Student: How does a binder grip a surface where greasy tryptophan, valine and leucine side chains lie among positively charged arginines? The site belongs to a type II toxin-antitoxin system PemK/MazF family toxin from Microbispora.

Target: MWWADVPYEDGPGHKVRPCVVLRTHRGGAEVLKITSQDRSDRSDHVEIPTRTWDPDADHNSFLDLTGPVRVPVSDFQDRAGTLDARVWRQVCRLHEITPN

Starting minibinder: MKSLEELIRELEEALEREDEEAFDRTIEELREAYRRASAEGLIRAYDQLERLMERYYFKQSEVTDLMLEVLMVSDAIGKRAEALASQ

A model of the two together, with the target as the first chain:
């Protein structure tokens, strides 16, 4: 996971948030966004352990499994933590990411 | 003094061994060394990094995160080569 400056889906502006990198390509990467808002009622989000990479967190965050966005390489800041392998496999299934 | 080509081979070895400490050290060495490289050396290094990234596909999220580090170095190398070519 990486901290990156990601555009809002429905309006102008950007916000620095943690992201799961799906694939890299020239000039940037395609990512899934993570939110601190409670999305436990949604089937297109998955709750992820958060204190391992954000020690100030008082609750878990949610990974949006849908709607990947492109982020230019200059908008990535720092590595966060490692996504759980079980969640990563779910992401790969949904986005048809396979080893070559 | 190591060449970019030698450093990229060390980076590849670190990825194969899953040695993140060696990976991080080698990335830092690359970030210093590319500034001293010739335009030809930068072009070869850029091509070498492209081939490296093509070999490391998404099997685990951690490997994908490391490939983004490699992409950031590759981008810097490419920009430096373009800058030298315009002189």
């Amino acid at each position: 996971m990486w901290w990156a400056d990601v555009p809002y889906e429905d309006g102008p502006g950007h916000k620095v948030r943690p992201c799961v990198v799906l694939r890299t390509h020239r000039g940037g990467a395609e990512v899934l966004k993570i939110t601190s808002q409670d999305r436990s009622d949604r089937s297109d989000h998955v709750e992820i352990p958060t204190r391992t990479w954000d020690p100030d967190a008082d609750h878990n965050s949610f990974l949006d499994l849908t709607g990947p966005v492109r982020v230019p390489v200059s908008d990535f800041q720092d590595r966060a933590g490692t996504l759980d392998a079980r969640v990563w496999r779910q992401v790969c299934r949904l986005h048809e990411i396979t080893p070559n | 003094m190591k060449s970019l080509e030698e450093l990229i081979r060390e980076l590849e070895e670190a990825l194969e061994r899953e040695d993140e400490e060696a990976f991080d050290r080698t990335i830092e060495e690359l970030r210093e060394a590319y500034r001293r490289a010739s335009a030809e050396g930068l072009i070869r290094a850029y091509d070498q990094l492209e081939r490296l990234m093509e070999r490391y596909y998404f099997k685990q999220s951690e490997v994908t995160d490391l490939m983004l580090e490699v992409l950031m170095v590759s981008d810097a190398i490419g920009k430096r080569a373009e800058a030298l070519a315009s002189q």

Tutor: It has to cover nonpolar groups while leaving charges with water or a suitable partner. Every structure and binding effect here comes from calculation rather than measurement.

Student: What does D24N, in the binder's second helix, do?

Tutor: The starting design has no reliable placement on the target, so D24 has no known partners. Predicted binding is essentially unchanged. Swapping the acid for an amide leaves the placement unresolved, and the start remains the working design.

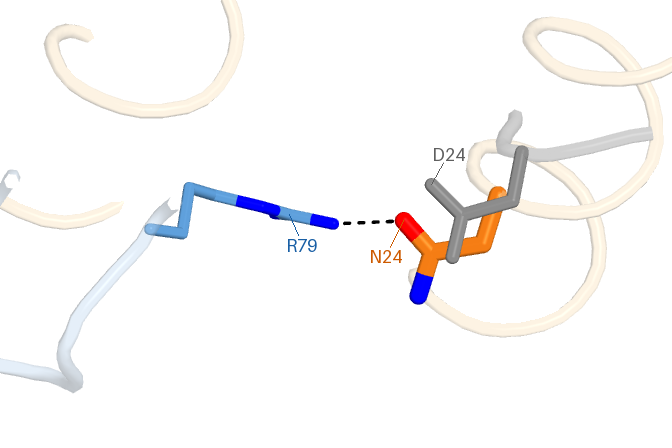
D24N is shown with the old side chain in gray, the new one in orange and target residue R79 in blue. These views use one predicted model apiece and draw its polar contacts as dashes; the discussion ignores those that don't recur across predictions.

Student: And F58Y, in a binder loop?

Tutor: The contacts of F58 are equally uncertain. This variant is about as likely to bind, by the model. The added hydroxyl does not settle the binder's position, and it is not kept.

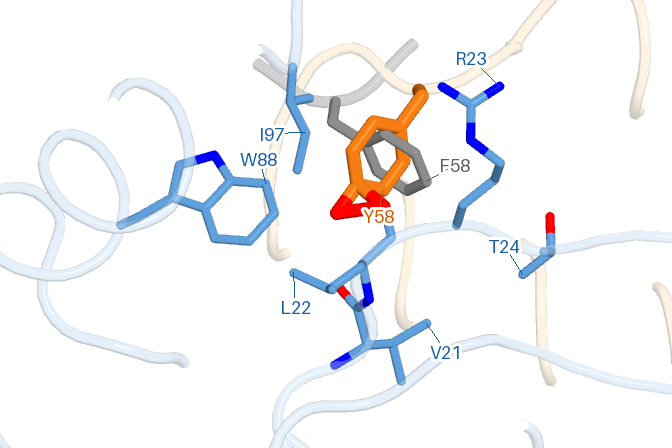
F58Y is shown with target residues V21, L22, R23, T24, W88 and I97.

Student: What about T64K, in helix 4?

Tutor: T64 has no assignable partner yet. The substitution is predicted to impair binding. Lysine is longer and positively charged, but without a dependable structure for either design, no contact explains the loss.

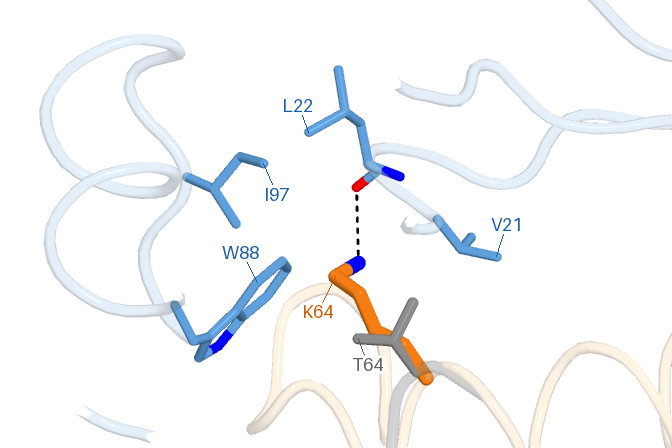
T64K appears with target residues V21, L22, W88 and I97.

Student: Suppose F23W in helix 2 comes with D65L and E69V in helix 4?

Tutor: None of the original three has defined contacts. The combination is disfavored by the calculation, and its placement stays uncertain. It trades two acids for nonpolar groups and enlarges a ring, but no single substitution can be blamed.

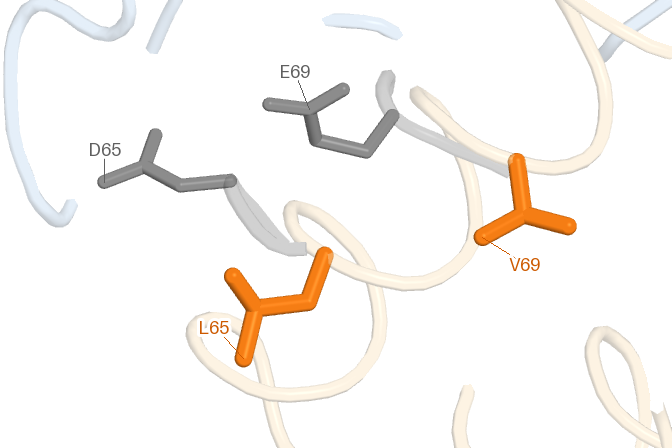
D65L and E69V are shown with the old binder laid onto the new pose and no target residue near enough to draw.

Student: How about E28R in helix 2, F58Y in the loop and M72I in helix 4 together?

Tutor: Again the old contacts are unknown. Predicted binding is improved, and this becomes the working design, now with a defined placement. I72 rests against the target's W2 and V73, Y58 grazes its P99, and R28 has no lasting partner. The nonpolar contact of I72 plausibly helps, but the credit belongs to the set, with only F58Y tried alone, to no effect.

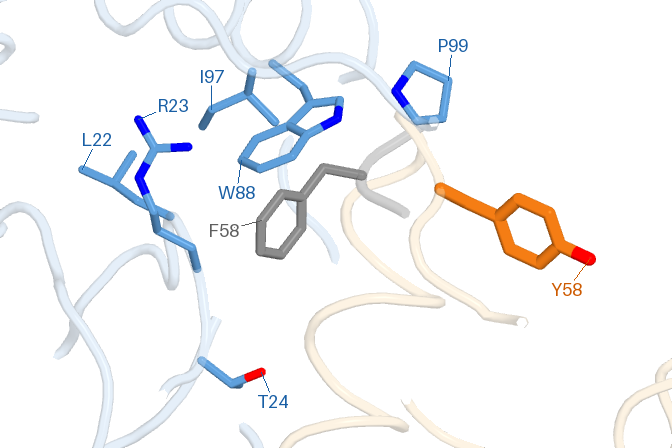
F58Y is shown with target residues L22, R23, T24, W88, I97 and P99.

Student: From there, what does S61V do in helix 4?

Tutor: S61 lies against the target's W88. Valine is predicted to diminish binding. It still meets W88, while binder Y58 gains contact with target R23 and binder L68 loses target T24. The branched side chain may nudge the helix out of its fit.

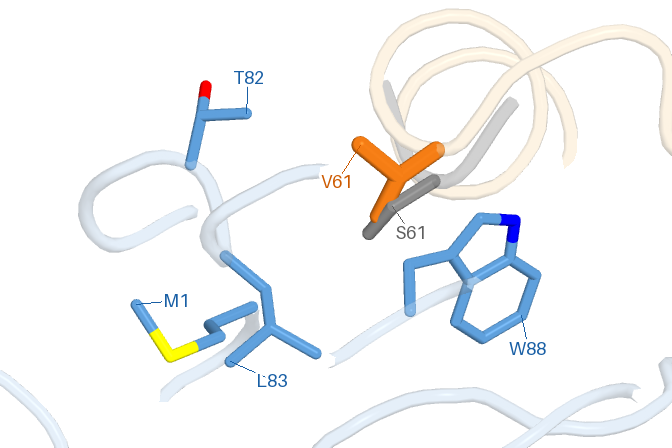
S61V appears with target residues M1, T82, L83 and W88.

Student: And D65S, a turn further along?

Tutor: D65 contacts the target's M1 and W2, hydrogen bonding to the backbone of M1 and, through its own backbone, to W2. The variant is far less likely to bind, by the model, and loses its defined placement. Serine is probably a poor stand-in for the reach and charge of the carboxylate.

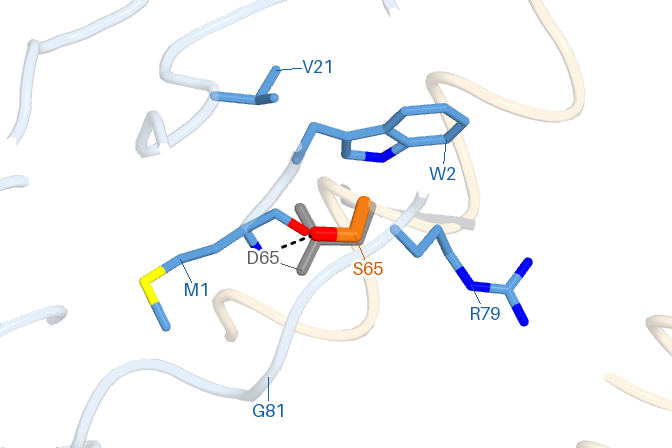
D65S is shown with target residues M1, W2, V21, R79 and G81.

Student: What happens with F23R in helix 2?

Tutor: F23 only brushes the target's R79. Predicted binding is sharply reduced, and the binder can no longer be placed reliably. A positive charge near R79 could be repelled, and losing the ring might also disturb the binder's own packing.

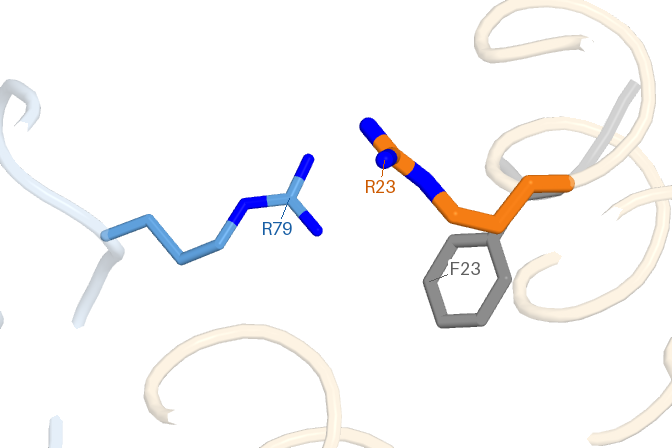
F23R appears with target R79, the variant laid onto the earlier design's pose.

Student: What about L66A in helix 4?

Tutor: L66 leans on the target's R79. Alanine is predicted to impair binding, and the placement becomes uncertain. Arginine has a hydrocarbon stem as well as a charged tip, and leucine may cover it better than a methyl group can.

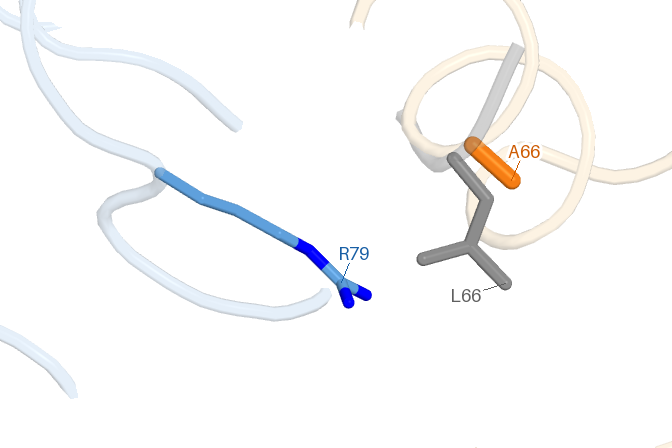
L66A is shown with target R79.

Student: And L71V, in the same helix?

Tutor: L71 touches the target's T24, G28 and V73. The substitution is predicted to boost binding and joins the working design. V71 keeps only T24, while binder L68 gains target A29. A shorter side chain may let the neighboring turn of helix settle closer.

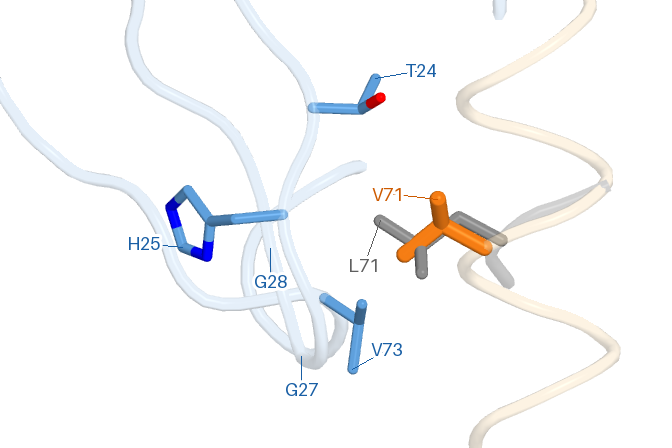
L71V appears with target residues T24, H25, G27, G28 and V73.

Student: How does F23R fare in this background?

Tutor: Here F23 has no persistent target contact. The substitution is strongly disfavored by the calculation. R23 sits near the like charge of target R79, binder E20 loses its salt bridge to R79, and binder L68 loses target A29. Repulsion would fit both F23R variants.

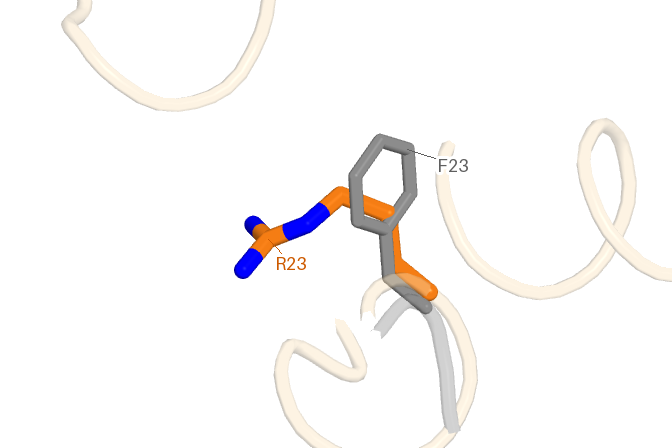
F23R is shown with the old binder laid onto the new pose and no target residue within drawing range.

Student: What does K59L do in the loop?

Tutor: K59 rests against N100, the last residue of the target chain. Predicted binding is greatly reduced, with no dependable placement left. Leucine may suit that polar end less well than lysine, though no specific polar bond is there to account for it.

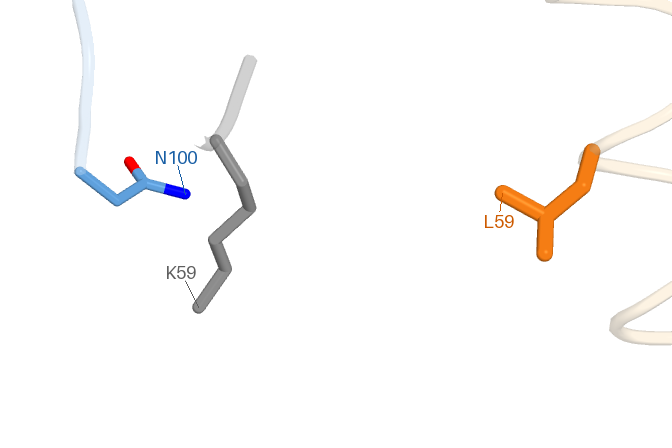
K59L appears with target N100, the variant laid onto the earlier design's pose.

Student: And Y46S, in helix 3?

Tutor: Y46 makes only glancing contact with the target's R26. Serine is predicted to diminish binding greatly, and it has no stable target partner. So faint a contact hardly explains the size of the loss; perhaps the ring supports the binder's fold.

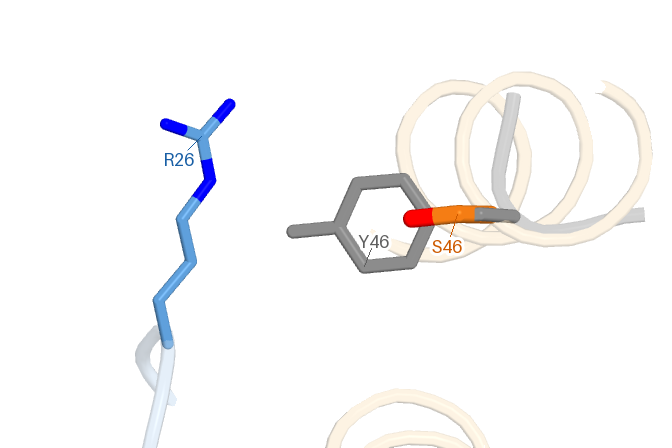
Y46S is shown with target R26.

Student: What about E20L in helix 2?

Tutor: E20 forms a salt bridge with the target's R79. The variant is less likely to bind, by the model. Leucine merely skims R79, and although binder Y58 gains a hydrogen bond to target T24, that apparently does not repay the lost charge pair.

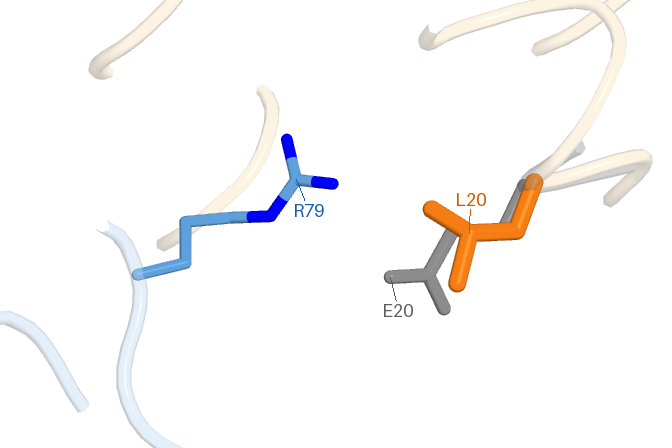
E20L appears with target R79.

Student: How does Q60M fare in the loop?

Tutor: Q60 lightly touches the target's W88. Methionine is predicted to impair binding severely, and the placement becomes unresolved. The position may need a polar side chain despite the nearby ring.

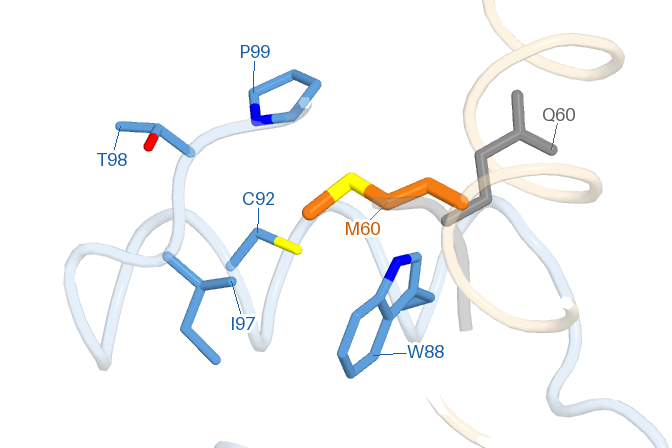
Q60M is shown with target residues W88, C92, I97, T98 and P99.

Student: And Q60E?

Tutor: Starting from the same light contact between Q60 and target W88, predicted binding is greatly improved, and the working design takes this substitution. E60 still only grazes W88, but binder Y57 now meets target N100 and binder K59 meets target P99. The acid may reposition the loop or suit the target's positive charges, in a way methionine does not. It forms no salt bridge with the target, so this remains an inference.

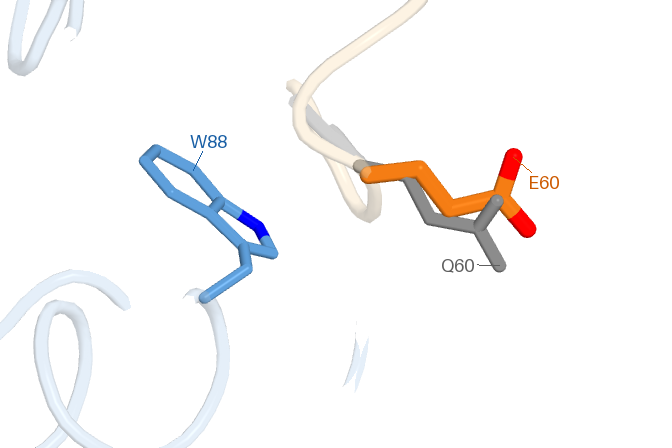
Q60E appears with target W88.

Student: What does T64Q do in helix 4?

Tutor: T64 sits against the target's V21. Glutamine is disfavored by the calculation. It keeps V21 and adds a hydrogen bond to the backbone of target L22, but binder K59 loses target P99 and binder L68 loses target A29. Together with T64K, this suggests that long side chains fit poorly here.

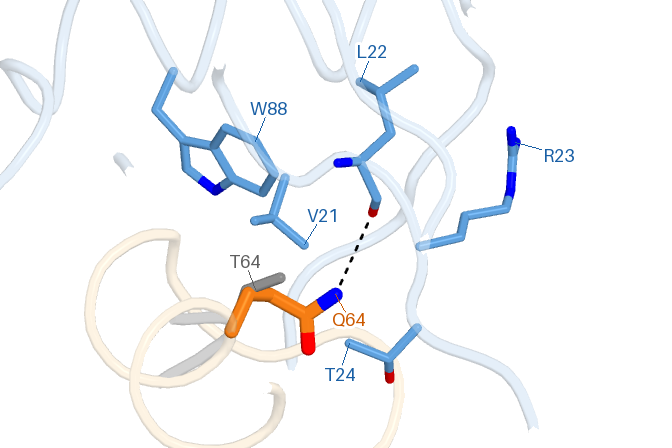
T64Q is shown with target residues V21, L22, R23, T24 and W88.

Student: Which design comes out best overall?

Tutor: The one carrying E28R, F58Y, Q60E, L71V and M72I. It is far more likely to bind than the start, by the model, and its interface is predicted with confidence.

Final design: MKSLEELIRELEEALEREDEEAFDRTIRELREAYRRASAEGLIRAYDQLERLMERYYYKESEVTDLMLEVVIVSDAIGKRAEALASQ

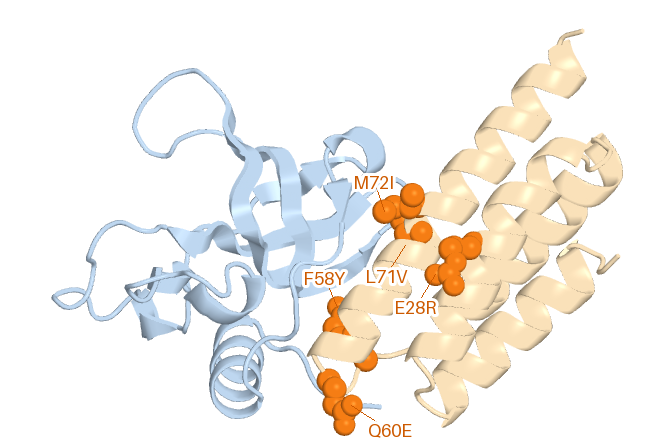
The whole final complex shows the target in pale blue and the binder in pale orange, with side chains that differ from the start as orange spheres.

Student: So what does this target want from a binder?

Tutor: The predictions favor an interface built on helix 4. Its nonpolar L68 covers the target's W2, T24, A29 and F76, I72 meets W2 and V73, and a compact V71 meets T24. Binder D65 supplies hydrogen bonds to the target's M1 and W2.

Around that center, they favor acids facing arginines. Binder E20, D24 and E69 pair with target R79, which binder L66 also lies against, and binder E50 pairs with target R26. In the binder's loop, Y57, Y58 and K59 meet the target's N100, R23 and P99 respectively, and glutamate is preferred at position 60.

They disfavor arginine at binder position 23, bulkier residues at 61 and 64, nonpolar replacements at 20, 59 and 60, and trimming Y46, D65 or L66. An added hydrogen bond or a greasier side chain need not improve predicted binding when contacts elsewhere are lost.